Client: The target is a WD40 repeat domain-containing protein from Nostocaceae.

Target sequence: MPLSCRVLACGIRENQVCVWEFLSDRIIHTLRGTAPCLMSKNGRILIYSTGNNEIIVWDLALNSQLCTLQGHTAPIGYIAMSNDYEFIASYSIDRTIKIWGLVEE

Starting minibinder: MSKKEKLEELVKMLEGGEGLPPLPEDEPYMIEIFLYEDGELVLQVVSWVSPGMDYRKVLRKAADKAKKHVEEADVLIIRIYGVDYIKNLN

Predicted complex (target, then binder):
């Protein structure tokens, strides 16, 4: 599945994460969440933050939440994903970095 | 110069290739746009450039999404292949 078909935007004020189809500019999904957010290279996995200091891992192909990453005690500042999609790193204002293993379905 | 014009100026500079690192042709990379107000992230746009795609089109599409919110921000950051291009909007 090509990466080139999707644009992701999220904003704190809107509490909304939107995924657009690149060529058509059509909204293909809208989720409740906020920045920071990230999308995998293949366009399938969406990762985004919540107002409760959690990180949601969403499968866009299955249109379902895969998991919620809990443990941070303050807002999330950055999210990164490994090139092989096995791990997520997150940095929080609580001054911690957490490494999360992703479980394939 | 308006905030929208400042965004457009930076986008045009990057479309022209000014200040860009060597961009890969055989692997994907990200283009991101960040808008901040008083240090708070207002909007983040994330797009991937896949091999064979023209990065200028991807950048332009991301910029179009950011334009709708640029008036609410005082700092603009465009990130291409890990390199940040920062513009003060005030």
């Amino acid at each position: 599945m090509p990466l080139s078909c999707r644009v992701l935007a999220c904003g704190i004020r809107e509490n909304q994460v939107c995924v657009w189809e690149f060529l058509s500019d059509r909204i293909i999904h809208t989720l409740r969440g906020t920045a920071p957010c990230l999308m995998s290279k293949n366009g399938r996995i969406l990762i985004y933050s919540t107002g409760n200091n959690e990180i949601i891992v969403w499968d866009l192909a299955l249109n379902s939440q895969l998991c919620t990453l809990q443990g941070h005690t303050a807002p999330i500042g950055y999210i990164a994903m490994s090139n092989d999609y096995e791990f997520i790193a997150s940095y929080s204002i609580d001054r911690t970095i957490k490494i999360w293993g992703l479980v394939e379905e | 110069m308006s905030k929208k014009e400042k965004l457009e100026e930076l986008v045009k500079m990057l479309e022209g290739g000014e200040g860009l690192p060597p961009l890969p042709e055989d692997e994907p990379y990200m283009i991101e746009i960040f808008l901040y107000e008083d240090g708070e992230l207002v909007l983040q746009v994330v797009s991937w450039v896949s091999p064979g795609m023209d990065y200028r089109k991807v950048l332009r599409k991301a910029a179009d999404k950011a334009k709708k919110h640029v008036e609410e921000a005082d700092v603009l950051i465009i990130r291409i292949y890990g390199v940040d291009y920062i513009k003060n909007l005030n």

Consultant: All the structures and binding outcomes here are computed predictions, not measurements.

Client: What does K65Y do in the binder's second helix?

Consultant: It is predicted to improve binding. K65 lies against the target's W20 and forms a salt bridge with its D25, whereas tyrosine meets the target's A9 and C18. An aromatic ring probably suits this largely nonpolar surface, though contacts also change elsewhere in the interface. This mutant becomes the current lead.

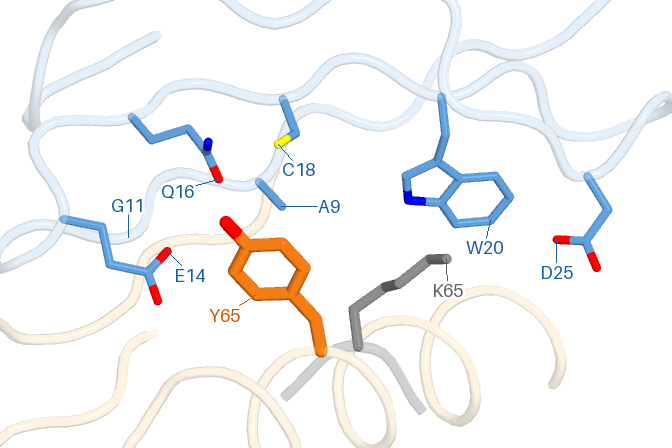
K65Y is shown near target A9, C18, W20 and D25, with the old side chain gray, the new one orange and target residues blue. Dashes in these pictures mark polar contacts in a single prediction; the description keeps to bonds found in a majority of the models.

Client: And V45A, in the binder's second strand?

Consultant: The calculation strongly favors it. Valine touches the target's A9, while alanine touches C10 and the binder shifts position. Binder E40 gains a salt bridge to target R13, and binder L41 settles against target A35 and P36. The smaller side chain may let the strand seat better. V45A joins K65Y in the current lead.

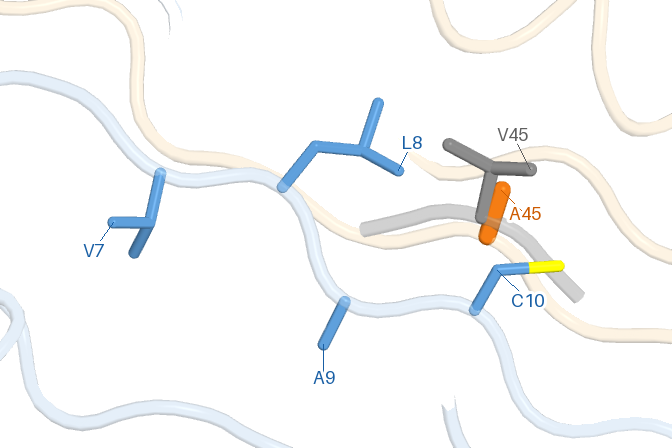
V45A is shown with target V7, L8, A9 and C10.

Client: What about L41E, earlier in that strand?

Consultant: It is expected to hurt badly. Leucine covers the target's A35 and P36, and with glutamate there the model finds no reliable placement for the binder. A charged group is probably costly against this nonpolar patch. L41 stays.

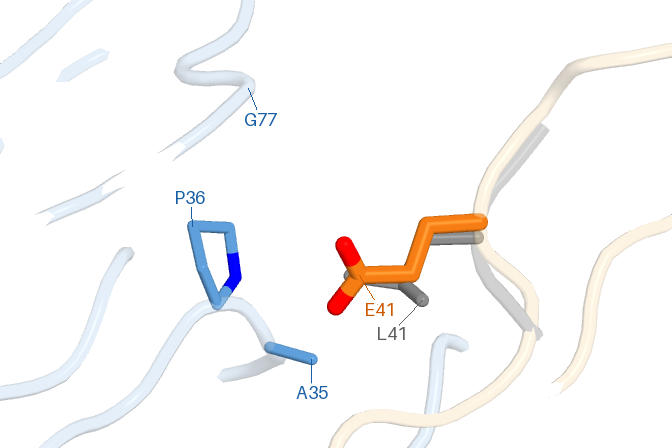
L41E, laid onto the earlier design's pose, is shown with target A35, P36 and G77.

Client: How does V46T fare, also in the second strand?

Consultant: The predicted effect is negative. Threonine keeps valine's backbone hydrogen bond and side-chain contact with the target's A9, but loses touch with its C37. The two residues are similar in shape, so the likely cost is a hydroxyl replacing a methyl in nonpolar surroundings.

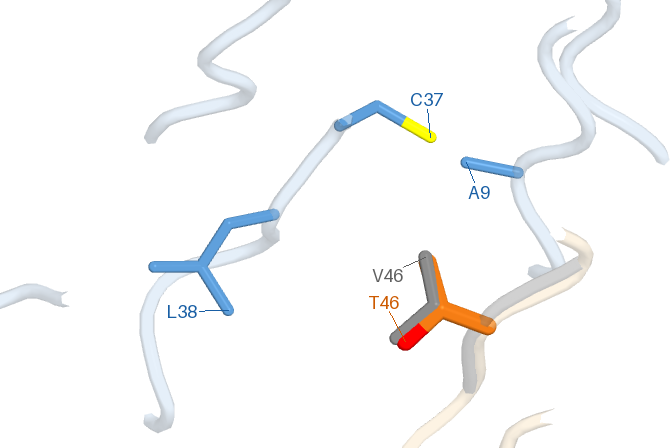
V46T is shown with target A9, C37 and L38.

Client: Back in the second helix, what happens with K61E?

Consultant: Binding is predicted to be greatly impaired. Lysine lies across the target's L8, W20 and F22. Glutamate keeps only F22 and brings a negative charge near the target's D25, and the binder moves, breaking its E40 salt bridge. Both charge repulsion and the loss of lysine's long hydrocarbon stem plausibly contribute.

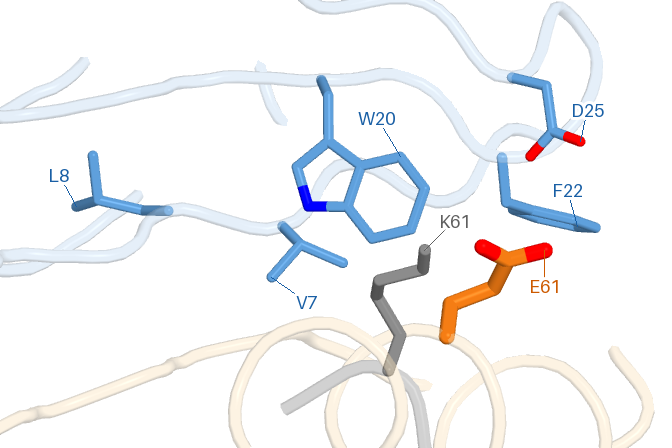
K61E is shown with target L8, W20, F22 and D25.

Client: What does E40M do, in the second strand?

Consultant: Predicted binding is essentially unchanged. The salt bridge to the target's R13 disappears, and methionine finds no lasting partner on the target. That bridge seems to add little, so the current lead stands.

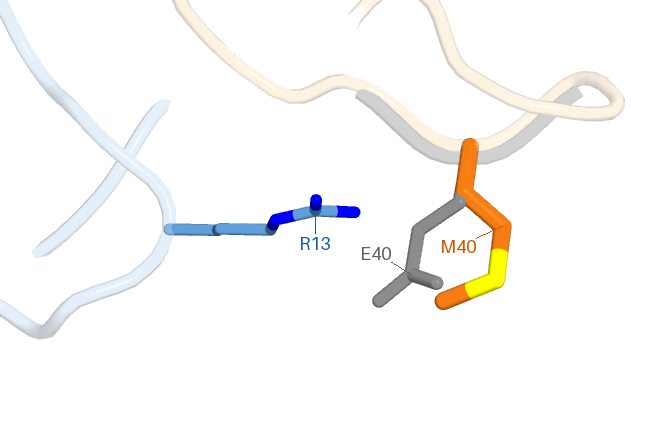
E40M is shown with target R13.

Client: And A62V, in the second helix?

Consultant: It is strongly disfavored by the calculation. Alanine only grazes the target's L8, and valine makes fuller contact. However, binder E37 loses its salt bridge to target R13, and binder V42 loses its backbone hydrogen bond to the same residue. The added bulk may act as a wedge, disturbing the fit farther away.

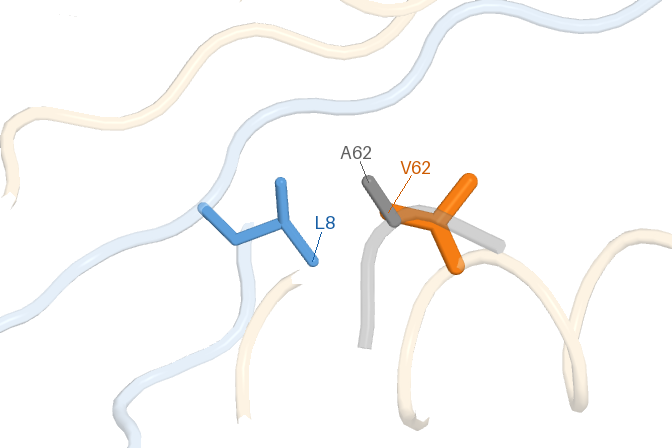
A62V is shown with target L8.

Client: What about E40D?

Consultant: The predicted effect is neutral. Aspartate keeps the charge but is shorter, and it hardly reaches the target's R13. As with methionine, giving up the salt bridge appears to cost little. The current lead keeps E40.

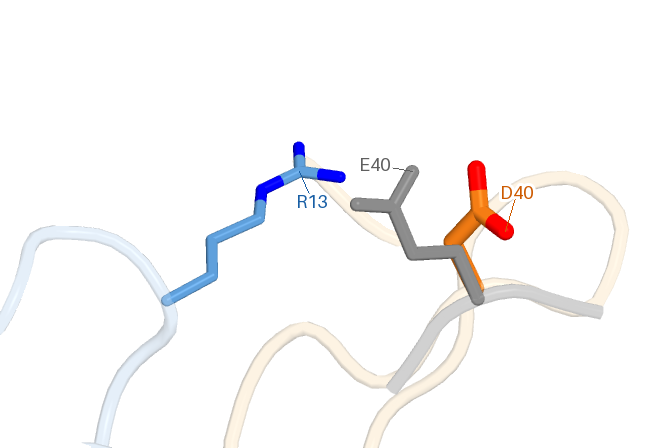
E40D is shown with target R13.

Client: How does V46W come out?

Consultant: It is predicted to impair binding severely. Valine fits against the target's A9 and C37 while its backbone pairs with A9, but the tryptophan mutant has no dependable binding pose. The large ring probably cannot fit while the strands stay paired.

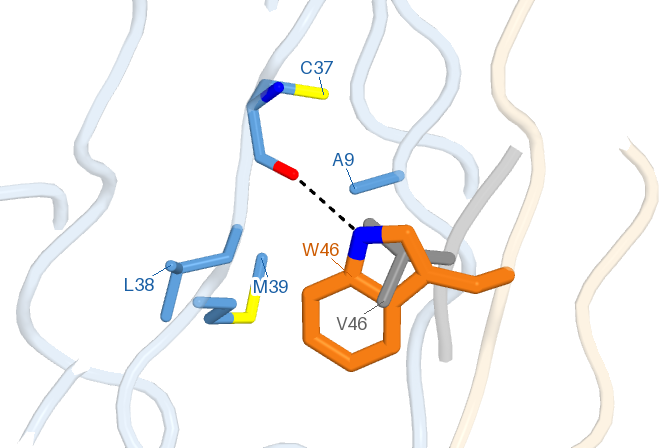
V46W is shown with target A9, C37, L38 and M39.

Client: What about Q44K in the second strand, together with E72K in the second helix?

Consultant: The pair is expected to help. K44 preserves glutamine's contacts, including hydrogen bonds to the backbone of the target's G11 and C37. E72 forms a salt bridge with the target's R13 but sits near its negative E14, whereas K72 pairs with E14. Binder V46 also trades its side-chain contacts with target A9 and C37 for L38. Relieving the repulsion is a plausible explanation, but neither edit appears alone, so the credit cannot be assigned. Both enter the current lead.

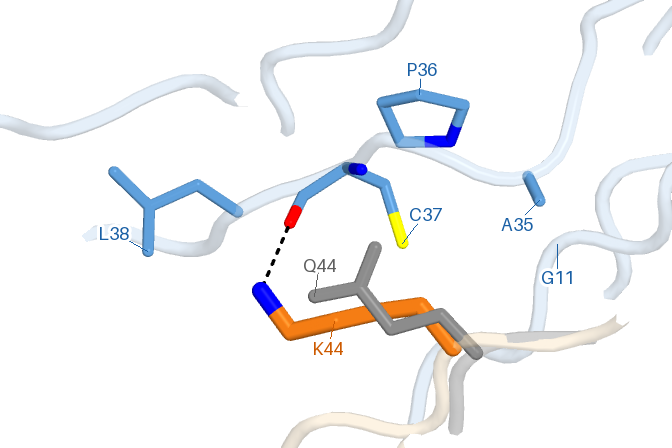
Q44K is shown with target G11, A35, P36, C37 and L38.

Client: What does S47P do, in the second strand?

Consultant: The predicted effect is strongly negative. Serine hydrogen-bonds to the backbone of the target's V7 and touches L8, while the proline mutant cannot be docked with confidence. Proline lacks both a hydroxyl and a backbone NH, and it restricts the chain's geometry, which probably disrupts this end of the strand.

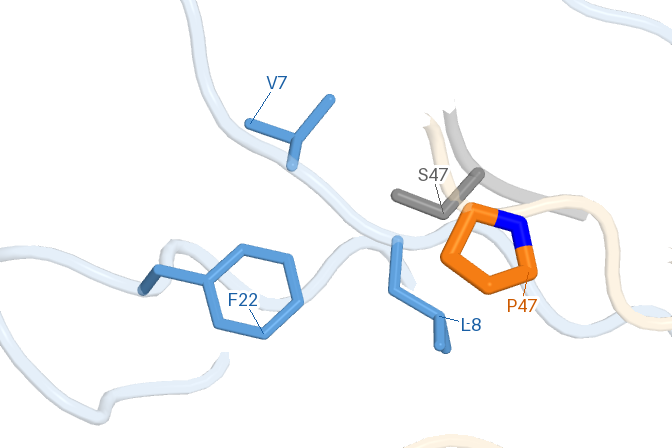
S47P, laid onto the earlier design's pose, is shown with target V7, L8 and F22.

Client: And S47Y?

Consultant: The calculation disfavors it heavily too, and again no convincing pose emerges. Tyrosine has a hydroxyl, but at the far end of a bulky ring. Together with proline, this suggests that the space beside the target's V7 and L8 needs a small residue able to hydrogen-bond at short range.

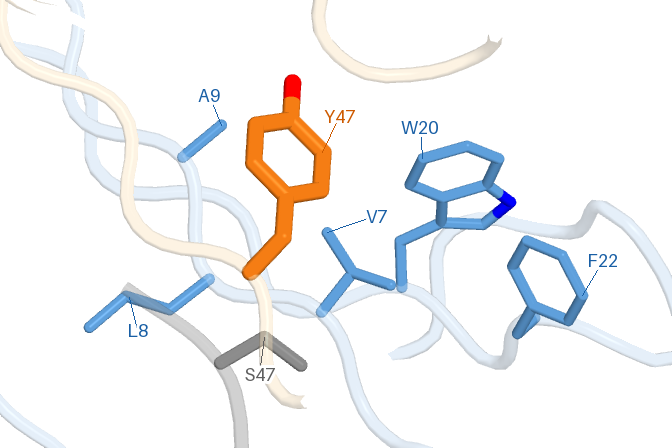
S47Y is shown with target V7, L8, A9, W20 and F22.

Client: How does L41V fare?

Consultant: It is expected to hurt, though less than glutamate does. Valine still touches the target's A35 but no longer reaches P36. This position seems to need leucine's length as well as its nonpolar character.

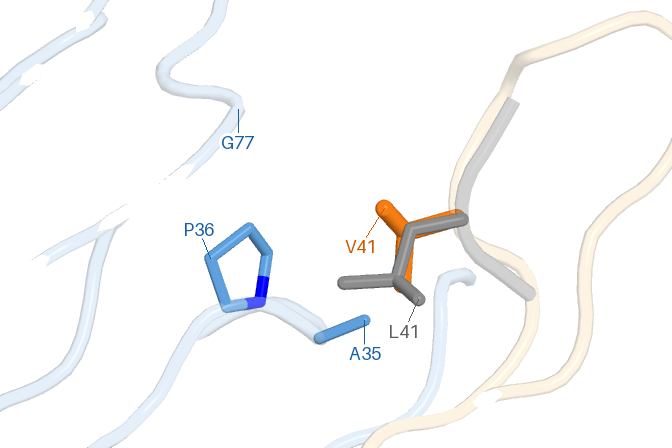
L41V is shown with target A35, P36 and G77.

Client: What about M30V in the first strand, combined with K61Y?

Consultant: Together they are predicted to weaken binding sharply, leaving the binder's placement uncertain. In the current lead, M30 rests on the target's L38, and K61 spans its L8, W20 and F22. Valine may be too short, or tyrosine too bulky, but this mutant cannot separate those possibilities.

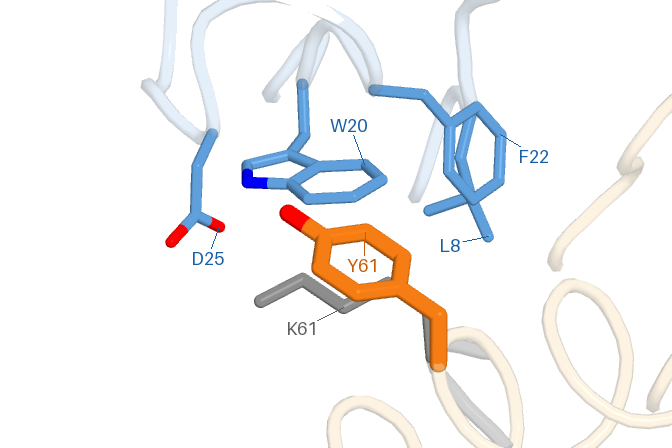
K61Y, laid onto the earlier design's pose, is shown with target L8, W20, F22 and D25.

Client: What happens with E40Y?

Consultant: The calculation shows no clear preference. Glutamate lies along the target's R13 and pairs with its charge, while tyrosine touches the target's I93 instead. With acidic, aliphatic and aromatic residues faring alike, this position looks permissive. E40 is retained.

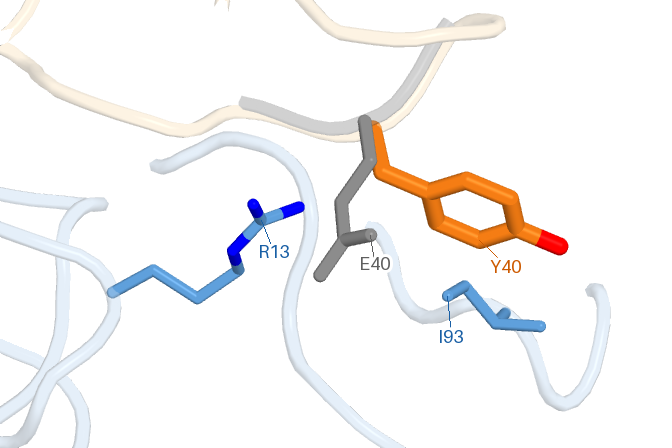
E40Y is shown with target R13 and I93.

Client: And E37K in the first strand, along with V46I?

Consultant: The predicted effect is large and negative, with no trustworthy pose. E37 forms a salt bridge with the target's R13, which lysine would be expected to repel. V46 pairs with the target's A9 through its backbone and touches L38, and isoleucine might crowd that spot. Either edit, or both, could be responsible.

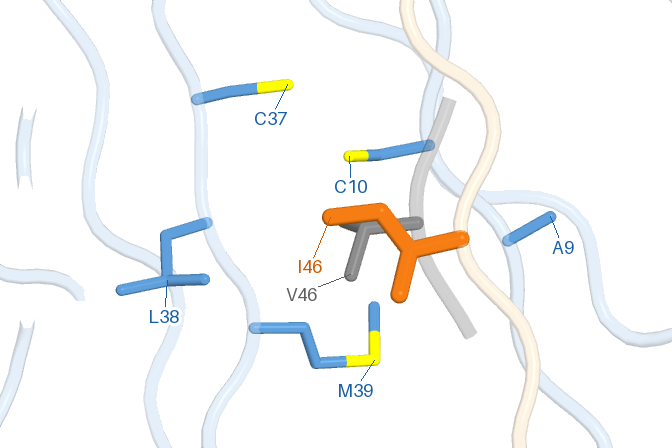
V46I is shown with target A9, C10, C37, L38 and M39.

Client: What does L43H do, in the second strand?

Consultant: It is expected to hurt considerably. Leucine nestles against the target's C10 and I12, and with histidine the model cannot settle on a bound arrangement. A flat, polar ring is probably a poor match for these nonpolar neighbors.

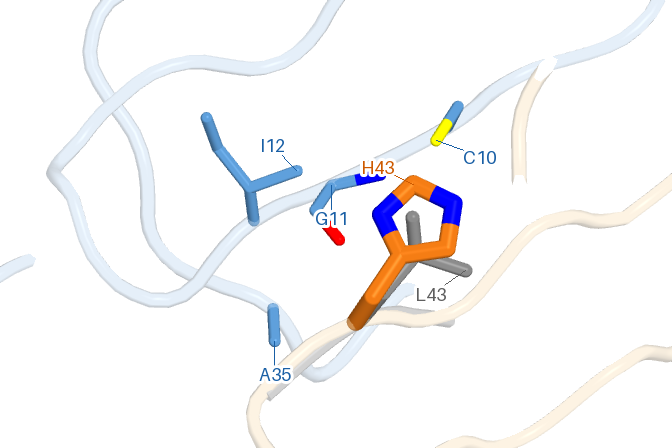
L43H, laid onto the earlier design's pose, is shown with target C10, G11, I12 and A35.

Client: Which design comes out best overall?

Consultant: It is the one carrying Q44K, V45A, K65Y and E72K. It is predicted to bind far better than the starting design, and its interface is modelled with confidence.

Final sequence: MSKKEKLEELVKMLEGGEGLPPLPEDEPYMIEIFLYEDGELVLKAVSWVSPGMDYRKVLRKAADYAKKHVEKADVLIIRIYGVDYIKNLN

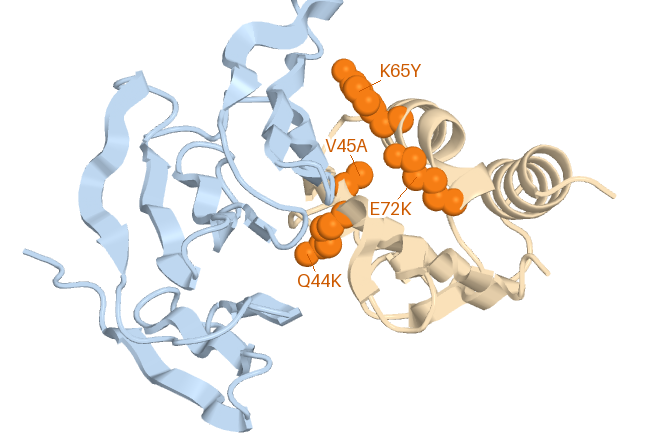
The whole final complex is shown with the target pale blue, the binder pale orange and the side chains that differ from the start as orange spheres.

Client: So what does this target want from a binder?

Consultant: The predictions favor a strand running along the target's V7 to R13, held by backbone hydrogen bonds from binder positions 42, 44 and 46, with closely fitted side chains. That means leucine at 41 for target A35 and P36, leucine at 43 for target C10 and I12, a small alanine at 45, a compact nonpolar valine at 46 and a small hydrogen-bonding serine at 47. Binder M30 and W48 extend the modelled interface over target L38 to K41, though neither is changed on its own.

On the binder's second helix, the predictions favor a long lysine at 61 across target L8, W20 and F22, a small residue at 62, and tyrosine at 65, which ends up against target L8, C10 and W20. Lysines at binder 44 and 72 are favored as a pair, with K72 facing target E14. Binder E37 complements target R13, though its separate worth is unknown, while position 40 accepts varied side chains.

The calculations argue against polar or charged replacements at binder 41, 43 and 46, a shorter side chain at 41, negative charge near target D25, proline at 47, and extra bulk at 45, 46, 47 or 62.